The target is a DUF7674 domain-containing protein from Bacteroidota, a small domain that is mostly helical. Everything said here about structure and binding comes from computation; none of it has been measured in a lab.

Target sequence: MKNQVTTVYKQAERFAEITKKAIITGNITRAKKCLDLAERLFATGSQETKNAISNVYIFSVSSFMELRHCSISNLFPKLLKAEYIKQINTSGV

The site is a surface formed mainly by helices. Its middle is greasy, with Tyr9, Val56, Phe59, Phe64, Leu67 and Ile88. Around these sit charged residues (Lys10, Glu13, Glu17, Lys20, Glu66, Arg68) and polar ones such as Asn3, Ser63 and Gln87. The binder is an 84-residue minibinder that lays two helices, helix 1 and helix 2, across this surface.

Starting design: QLSEADVIEIIRMLYRAYRSLLKELEEMEEFEEEEEEEEEDGKKKKKKKLLERKRRLIRRRFRSIVRKILKNNGLEPYIKALDN

The predicted pose of the binder on its target:
Amino acid sequence: MKNQVTTVYKQAERFAEITKKAIITGNITRAKKCLDLAERLFATGSQETKNAISNVYIFSVSSFMELRHCSISNLFPKLLKAEYIKQINTSGV
Amino acid sequence: QLSEADVIEIIRMLYRAYRSLLKELEEMEEFEEEEEEEEEDGKKKKKKKLLERKRRLIRRRFRSIVRKILKNNGLEPYIKALDN
Repeated sequence: MKNQVTTVYKQAERFAEITKKAIITGNITRAKKCLDLAERLFATGSQETKNAISNVYIFSVSSFMELRHCSISNLFPKLLKAEYIKQINTSGV
Repeated sequence: QLSEADVIEIIRMLYRAYRSLLKELEEMEEFEEEEEEEEEDGKKKKKKKLLERKRRLIRRRFRSIVRKILKNNGLEPYIKALDN
């Protein structure tokens, strides 16, 4: 049986790609639904789910939004935004 | 604590995301070169500095995440490779 942590990380990677596609196509409603789901997973998920959202999903989606000049402040829900800010502060930027 | 094989797989996933972001930056640089033929030199310099700053920020975030994962799983020797 495959390790569940790597499966959760693979799911987070795929989810990040889906979210980025919604942003690229201008489907803001779908993008917000994706971010809300990620918020719920981060808020209520296992520690490994929280780690996958933080390390893969938030990194990938927030960096993509910064490149595209898409407002993280307007789109990220509260917990995702706080985690993003924590990552920026921790990385020395 | 995850096995070394699982950690490597996770880092490969992060690396794919990082490479994808670098490709976005390359496309932005190519597009701006086409438009910069019609722009003032000062604006051209400012845009290049901005893109390079974004590149460094993404790299720094990527390295910070990988570093944390390696450290948390007892793989500190791999961190030395990142610092070089």

Each trial substitutes one or two binder residues in the best design so far. A variant predicted to bind better becomes the new best; otherwise the best stays as it was.

## Trial 1: Glu9→Asp

Q: Glu9, on helix 1, rests against the target's Thr6 and forms a salt bridge with its Lys10. True or false: Glu9→Asp would boost the binder's predicted affinity for the target.

A: False; predicted affinity stays about level, and the starting design remains the best. Asp9 keeps the negative charge but has no steady contact with the target. Its shorter side chain probably falls short of Lys10. Small new contacts elsewhere, including Leu14 and Ala17 against the target's Phe59, may make up for the loss.

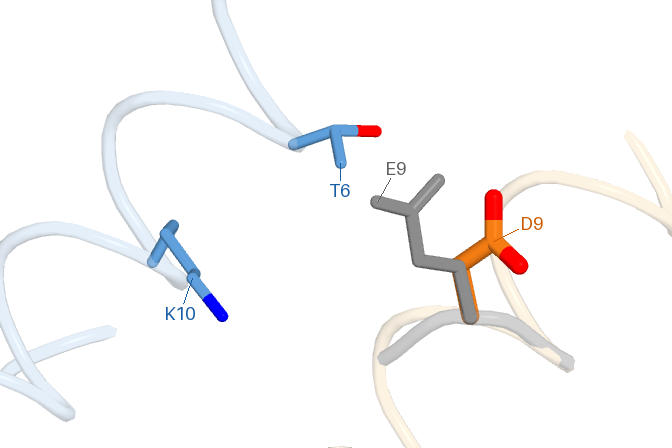
Glu9→Asp beside the target's Thr6 and Lys10, with the old side chain in gray, the new one in orange and the target's residues in blue. Dashes in these pictures mark polar contacts in a single prediction; the text counts only contacts that most of the models share.

## Trial 2: Arg60→Gln/Arg61→Leu

Q: Both residues are on helix 2. Arg60 only grazes the target's Ser91, Gly92 and Val93. Arg61 lies against Phe59, Tyr84 and Ile88 and hydrogen-bonds to Ser62, Ser63 and Gln87. Following Arg60→Gln/Arg61→Leu, how does the binder compare with the best design so far in its predicted binding?

A: It is predicted to bind far worse, so it is dropped. The model no longer settles on one way for the two proteins to dock. Leucine can't replace arginine's charge or hydrogen bonds, which is a likely cause, though the pair was never split.

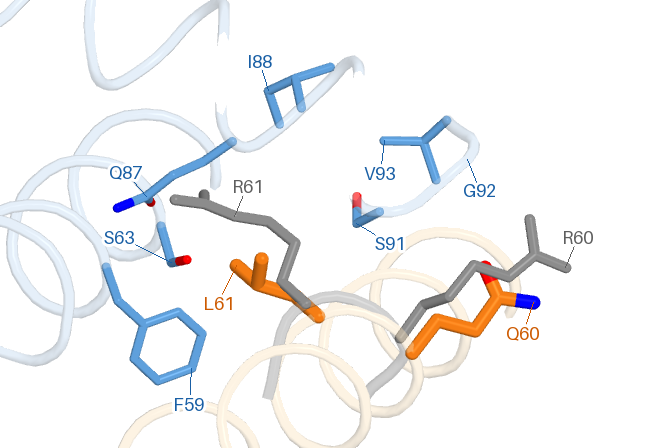
Arg60→Gln/Arg61→Leu, laid onto the earlier design's pose, near the target's Phe59, Ser63, Gln87 and Ile88.

## Trial 3: Leu14→Arg/Leu25→Ile

Q: On helix 1, Leu14 nestles against the target's Val56, while Leu25 makes only slight contact with Leu67. Does the Leu14→Arg/Leu25→Ile variant represent an improvement in predicted binding to the target?

A: No, a large predicted regression, and the best design so far stands. Again the model finds no dependable docked arrangement. Leu25→Ile swaps one greasy side chain for another of the same size, so the likelier culprit is Leu14→Arg, which puts a charge in a greasy spot.

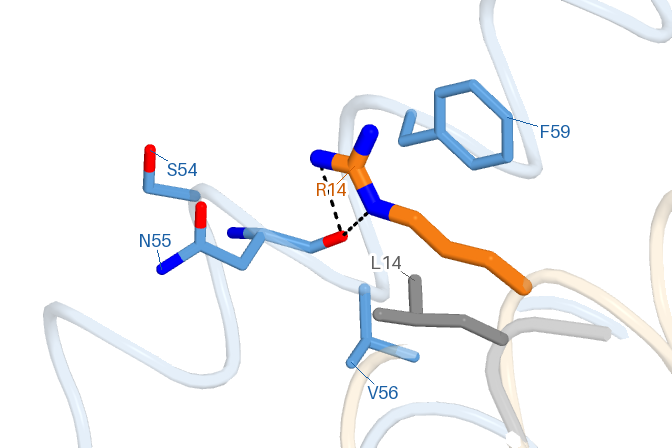
Leu14→Arg near the target's Asn55, Val56 and Phe59.

## Trial 4: Met28→Val/Arg61→Lys

Q: Met28, on helix 1, touches the target's Leu67. Arg61, on helix 2, has the contacts described in Trial 2. True or false: Met28→Val/Arg61→Lys would boost the binder's predicted affinity for the target.

A: True; predicted affinity goes up, and this variant becomes the best design so far. Lys61 stays against Phe59, hydrogen-bonds to Ser63 and gains a salt bridge with the target's Glu66, but gives up arginine's other partners. Val28 touches Leu67 only lightly. Keeping a positive charge near Glu66 probably helps position 61 work, but the contacts don't show which substitution brings the gain.

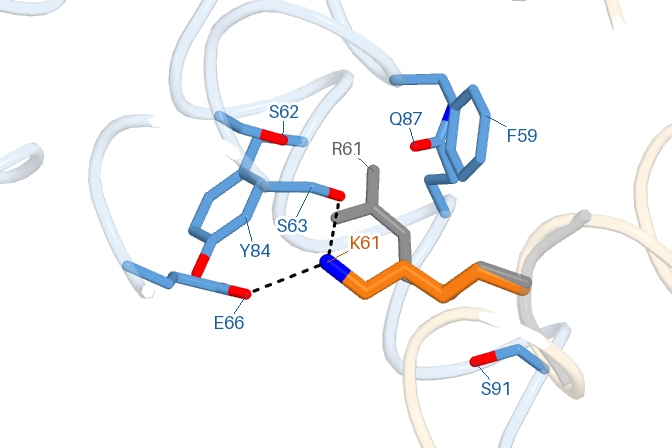
Arg61→Lys among the target's Phe59, Ser63, Glu66 and Gln87.

## Trial 5: Glu9→Gly/Phe62→Trp

Q: Glu9 now touches the target's Thr6, and Phe62, on helix 2, lies against Phe59. Following Glu9→Gly/Phe62→Trp, how does the binder compare with the best design so far in its predicted binding?

A: It is predicted to bind worse, and it isn't carried forward. Gly9 touches nothing steadily, and the binder's Asp6 loses its contact with Thr6. Trp62 still meets Phe59. Glycine tends to loosen helices, which may contribute, but Trp62's extra bulk can't be ruled out.

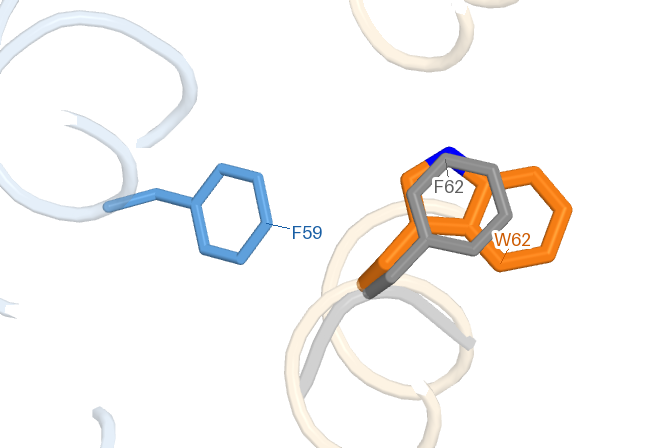
Phe62→Trp against the target's Phe59.

## Trial 6: Leu50→Arg

Q: Leu50, on helix 2, has no steady contact with the target. Does the Leu50→Arg variant represent an improvement in predicted binding to the target?

A: No; predicted binding is neither clearly better nor worse, and the best design so far is kept. Arg50 has no steady contact either. A residue this far from the target probably has little direct say in binding, even when its charge changes.

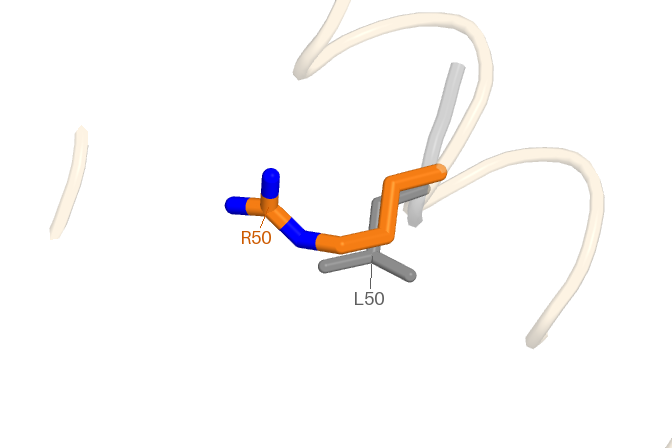
Leu50→Arg, with no target residue close enough to be drawn.

## Trial 7: Glu24→Thr

Q: Glu24, on helix 1, lies over the target's Phe64 and Leu67 and forms a salt bridge with Arg68. True or false: Glu24→Thr would boost the binder's predicted affinity for the target.

A: True; predicted affinity goes up, and the variant becomes the best design so far. Thr24 still touches Phe64, Leu67 and Arg68, without the salt bridge. The side chain of the binder's Lys54 also gains a hydrogen bond to the backbone of Glu66. As this is a lone substitution, the gain is its own: a small, uncharged side chain probably suits the greasy Phe64 and Leu67 better than a charged one.

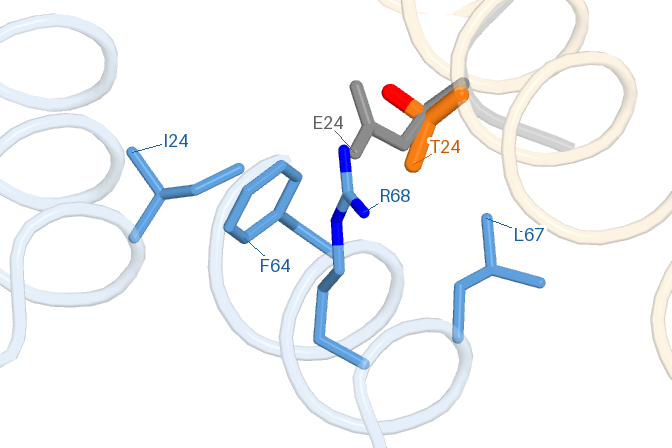
Glu24→Thr over the target's Phe64, Leu67 and Arg68.

## Trial 8: Leu14→Phe/Tyr18→Trp

Q: Both residues are on helix 1. Leu14 sits against the target's Val56, and Tyr18 just brushes Phe59. Following Leu14→Phe/Tyr18→Trp, how does the binder compare with the best design so far in its predicted binding?

A: It is predicted to bind far worse, and the best design so far stays in place. The model can't place the binder reliably. Both new side chains are larger, so crowding is a plausible cause, but the trial doesn't say which matters more.

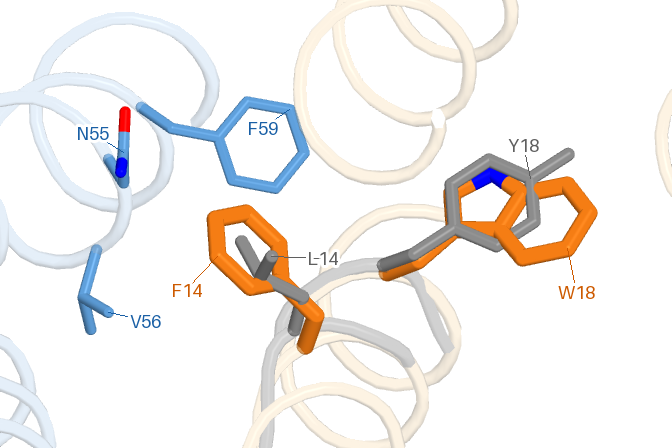
Leu14→Phe/Tyr18→Trp near the target's Asn55, Val56 and Phe59.

## Trial 9: Ile58→Leu

Q: Ile58, on helix 2, fits against the target's Phe59 and Leu67. Does the Ile58→Leu variant represent an improvement in predicted binding to the target?

A: No; predicted binding is about the same, and the best design so far is unchanged. Leu58 keeps Phe59 but loses Leu67, which the binder's Leu21 now reaches. Arg60 gains contacts with Gly92 and Val93, while polar links from Glu9, Lys54 and Ser64 disappear. The two side chains are equally greasy and equal in size, which probably explains the small net effect.

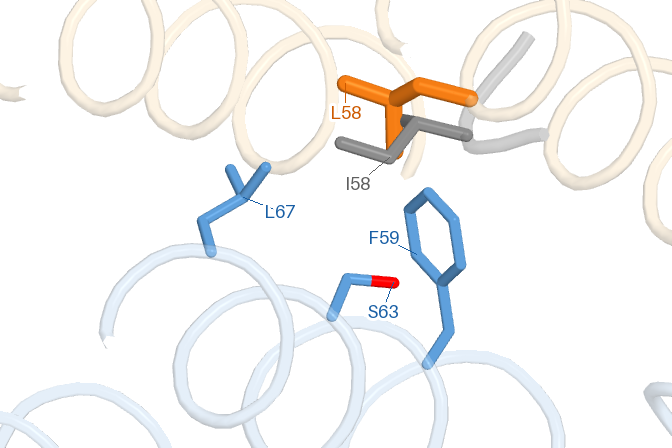
Ile58→Leu against the target's Phe59, Ser63 and Leu67.

## Trial 10: Thr24→Gln/Ile65→His

Q: Thr24 touches the target's Phe64, Leu67 and Arg68. Ile65, on helix 2, rests on Asn55 and Phe59. True or false: Thr24→Gln/Ile65→His would boost the binder's predicted affinity for the target.

A: False; predicted affinity goes down, and the variant is set aside. Each new residue gains a hydrogen bond, Gln24 to Arg68 and the His65 side chain to the backbone of Asn55. Yet Ala17 and Leu21 lose their contact with Phe59, and Leu25 loses Leu67. More polar side chains probably suit this greasy surface less well, though the two effects can't be separated.

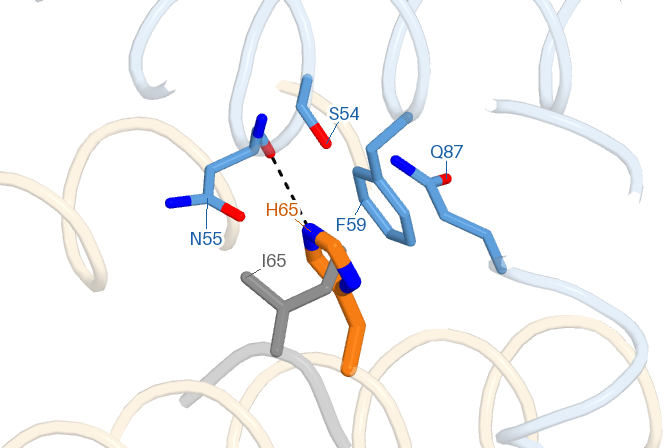
Ile65→His near the target's Asn55, Phe59 and Gln87.

## Trial 11: Met13→Val/Leu14→Ile

Q: On helix 1, Met13 touches the target's Thr6, Tyr9, Lys10 and Glu13, and Leu14 touches Val56. Following Met13→Val/Leu14→Ile, how does the binder compare with the best design so far in its predicted binding?

A: It is predicted to bind better, and it becomes the best design so far. Val13 now meets Tyr9, Glu13 and Val56, while Ile14 meets Tyr9 and Phe59. Nearby, Ser20 gains a hydrogen bond to the target's Lys20. Both positions stay greasy without adding bulk, which probably suits this part of the target. The credit belongs to the pair.

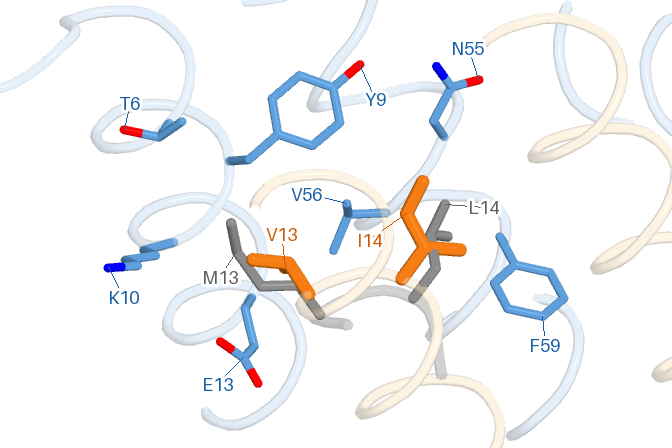
Met13→Val/Leu14→Ile around the target's Tyr9, Glu13, Val56 and Phe59.

## Trial 12: Glu9→Arg/Glu37→Ala

Q: Glu9 now touches the target's Thr6 and Lys10, with a salt bridge to Lys10. Glu37, also on helix 1, has no steady contact. Does the Glu9→Arg/Glu37→Ala variant represent an improvement in predicted binding to the target?

A: No; predicted binding is neither clearly better nor worse, so nothing is carried forward. Arg9 keeps Thr6 but loses Lys10, as expected when like charges meet. The level result suggests that this salt bridge adds little.

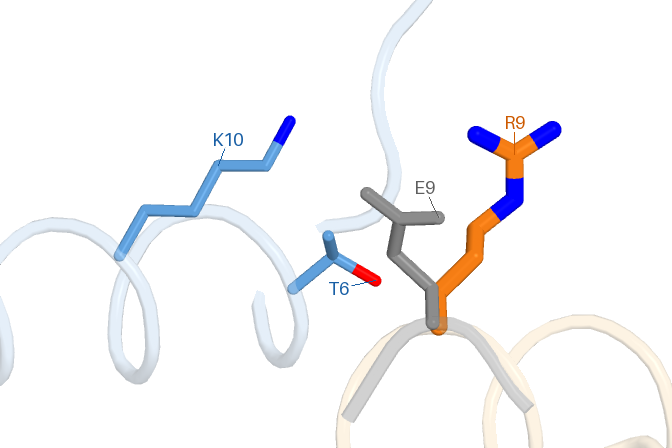
Glu9→Arg beside the target's Thr6 and Lys10.

## Trial 13: Asp6→Glu/Leu50→Arg

Q: Asp6, near the start of helix 1, hydrogen-bonds to the target's Asn3 and also touches Thr6. Leu50 is still clear of the target. True or false: Asp6→Glu/Leu50→Arg would boost the binder's predicted affinity for the target.

A: False; predicted affinity stays about level, and the best design so far holds. Glu6 makes only faint contact with Asn3 and Thr6, Glu9 loses Lys10, and Arg50 touches nothing steadily. The prediction seems to depend little on these polar contacts at the edge.

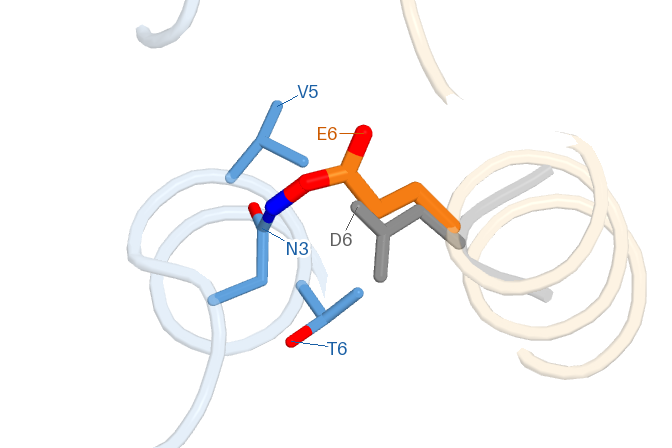
Asp6→Glu near the target's Asn3, Val5 and Thr6.

## Trial 14: Lys61→Arg

Q: Lys61 lies against the target's Phe59 and forms a salt bridge with Glu66. Following Lys61→Arg, how does the binder compare with the best design so far in its predicted binding?

A: It is predicted to bind comparably, and Lys61 is retained. Arg61 recovers Tyr84, Ile88 and the hydrogen bonds to Ser62, Ser63 and Gln87, but the link to Glu66 goes, as do hydrogen bonds made by Asp6, Ser20 and Ser64. Both side chains are long and positively charged, which probably makes them interchangeable here.

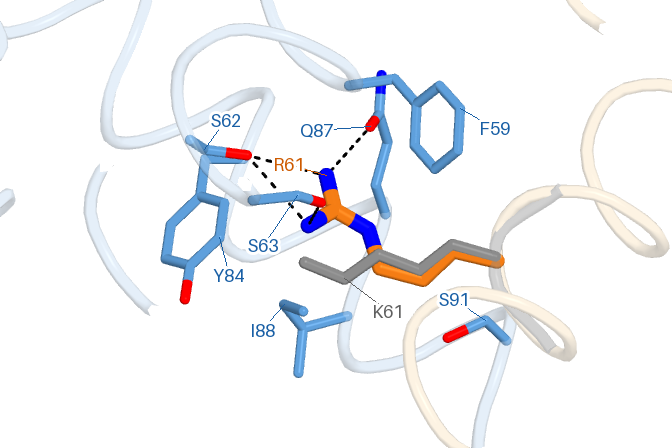
Lys61→Arg among the target's Phe59, Tyr84, Gln87 and Ile88.

## Trial 15: Ala17→Val

Q: Ala17, on helix 1, sits against the target's Phe59. Does the Ala17→Val variant represent an improvement in predicted binding to the target?

A: No; predicted binding is about the same, and the best design so far keeps Ala17. Val17 adds contact with Ser60, but Glu9 loses Lys10 and Ile14 loses Tyr9. The slightly larger greasy side chain seems to be tolerated, with gains and losses roughly cancelling.

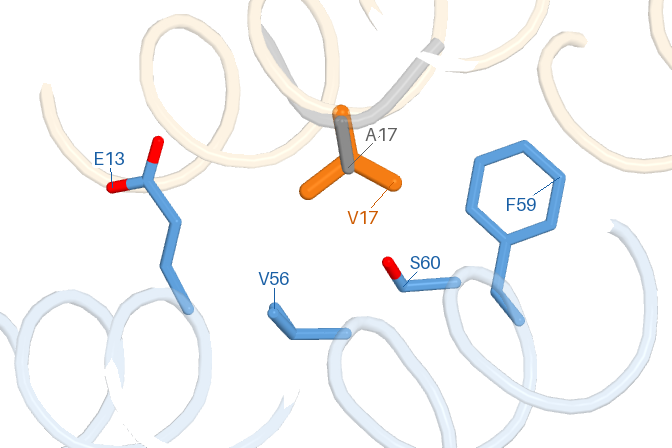
Ala17→Val near the target's Val56, Phe59 and Ser60.

## Trial 16: Ala17→Ile/Tyr18→Gly

Q: Ala17 and its neighbor Tyr18 both touch the target's Phe59. True or false: Ala17→Ile/Tyr18→Gly would boost the binder's predicted affinity for the target.

A: False; predicted affinity goes down sharply, and the variant is rejected. Ile17 meets Val56 and Phe59, but Gly18 touches nothing steadily. Farther away, Leu2 loses Val5. Removing tyrosine's aromatic ring from beside Phe59 is a likely part of the problem, though Ile17 may share the blame.

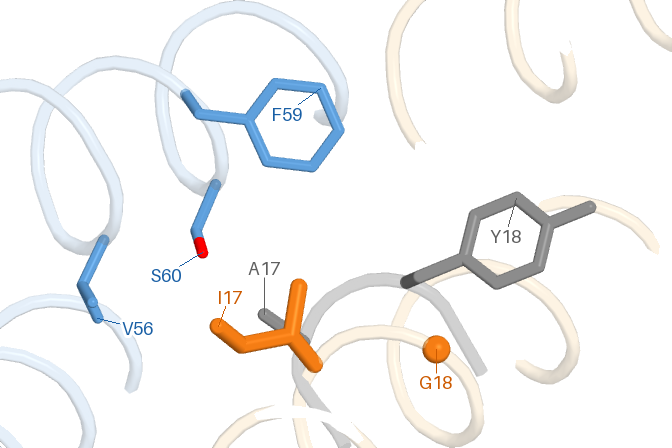
Ala17→Ile/Tyr18→Gly near the target's Val56, Phe59 and Ser60.

## Trial 17: Leu25→Ile/Ile65→Met

Q: Leu25 now rests on the target's Leu67, and Ile65 on Asn55 and Phe59. Following Leu25→Ile/Ile65→Met, how does the binder compare with the best design so far in its predicted binding?

A: It is predicted to bind comparably, so the best design so far stays. Both new residues keep their predecessors' contacts, although Ile14 loses Phe59 and Lys61 loses Glu66. Swapping greasy for greasy probably preserves most of what matters at both positions.

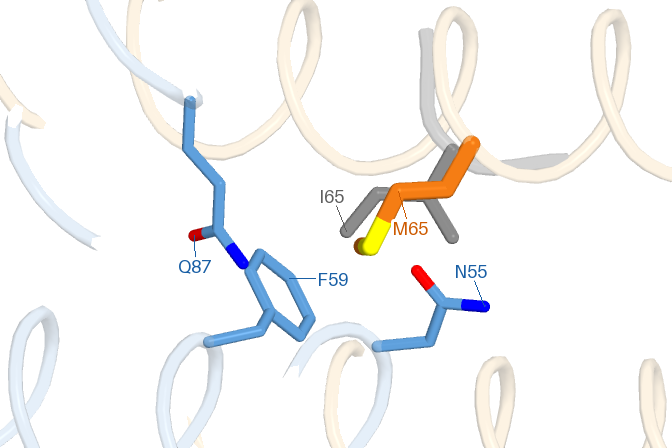
Ile65→Met near the target's Asn55, Phe59 and Gln87.

## Trial 18: Asp6→Glu/Ser64→Ala

Q: Asp6 hydrogen-bonds to the target's Asn3. Ser64, on helix 2, touches Ser91, and its side chain hydrogen-bonds to the backbone of Thr90. Does the Asp6→Glu/Ser64→Ala variant represent an improvement in predicted binding to the target?

A: No; predicted binding is neither clearly better nor worse, and the best design so far is unchanged. Glu6 keeps its hydrogen bond to Asn3. Ala64 still touches Ser91 but can't replace serine's hydrogen bond, which therefore seems to contribute little.

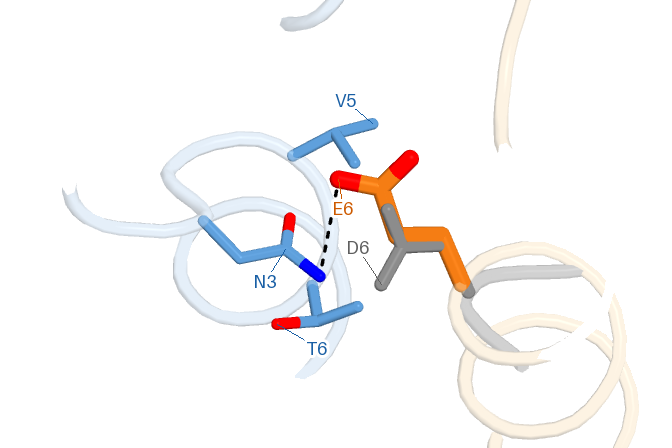
Asp6→Glu near the target's Asn3, Val5 and Thr6.

## The overall best

The overall best is the design from Trial 11. It differs from the start by Met13→Val, Leu14→Ile, Glu24→Thr, Met28→Val and Arg61→Lys, and is predicted to bind far better.

Final design: QLSEADVIEIIRVIYRAYRSLLKTLEEVEEFEEEEEEEEEDGKKKKKKKLLERKRRLIRRKFRSIVRKILKNNGLEPYIKALDN

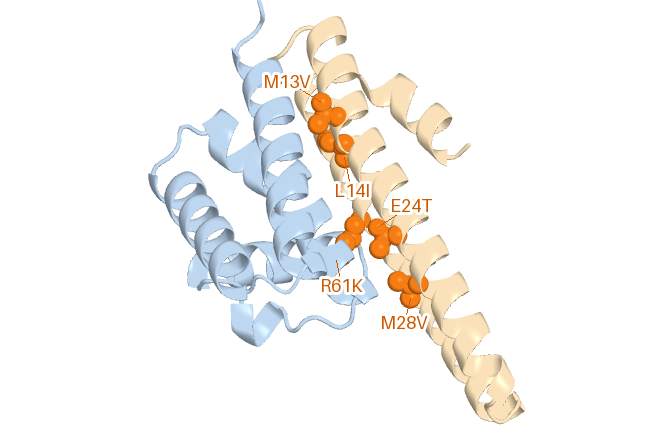
The whole final complex, with the target in pale blue, the binder in pale orange and the side chains that differ from the start as orange spheres.

## What this target wants from a binder

The predictions favor a greasy strip along both helices, centered on the target's Phe59. On helix 1, positions 13 and 14 do well as valine and isoleucine. Position 14 looks sensitive: both variants carrying a charged or bulkier side chain there fared far worse, though each had a second substitution. Position 17 accepts alanine or valine, and an aromatic residue at 18 looks worth keeping.

On helix 2, position 58 accepts isoleucine or leucine. Position 65 appears to accept isoleucine or methionine, while histidine is doubtful. Phe62 is best left alone, since its one replacement came in a weaker pair.

Position 24 has the clearest lesson: beside Phe64 and Leu67, small, uncharged threonine is preferred to glutamate, even at the cost of a salt bridge. Position 61 wants a long, positive side chain, either lysine or arginine; leucine there is a risk.

The edge is more forgiving. Changes at positions 6 and 64 left predictions level, as did aspartate or arginine at 9, so polar contacts there are a poor place to look for large gains. Position 50, away from the target, matters little. The main things to avoid are charge or extra bulk at position 14, and glycine in the helix facing the target.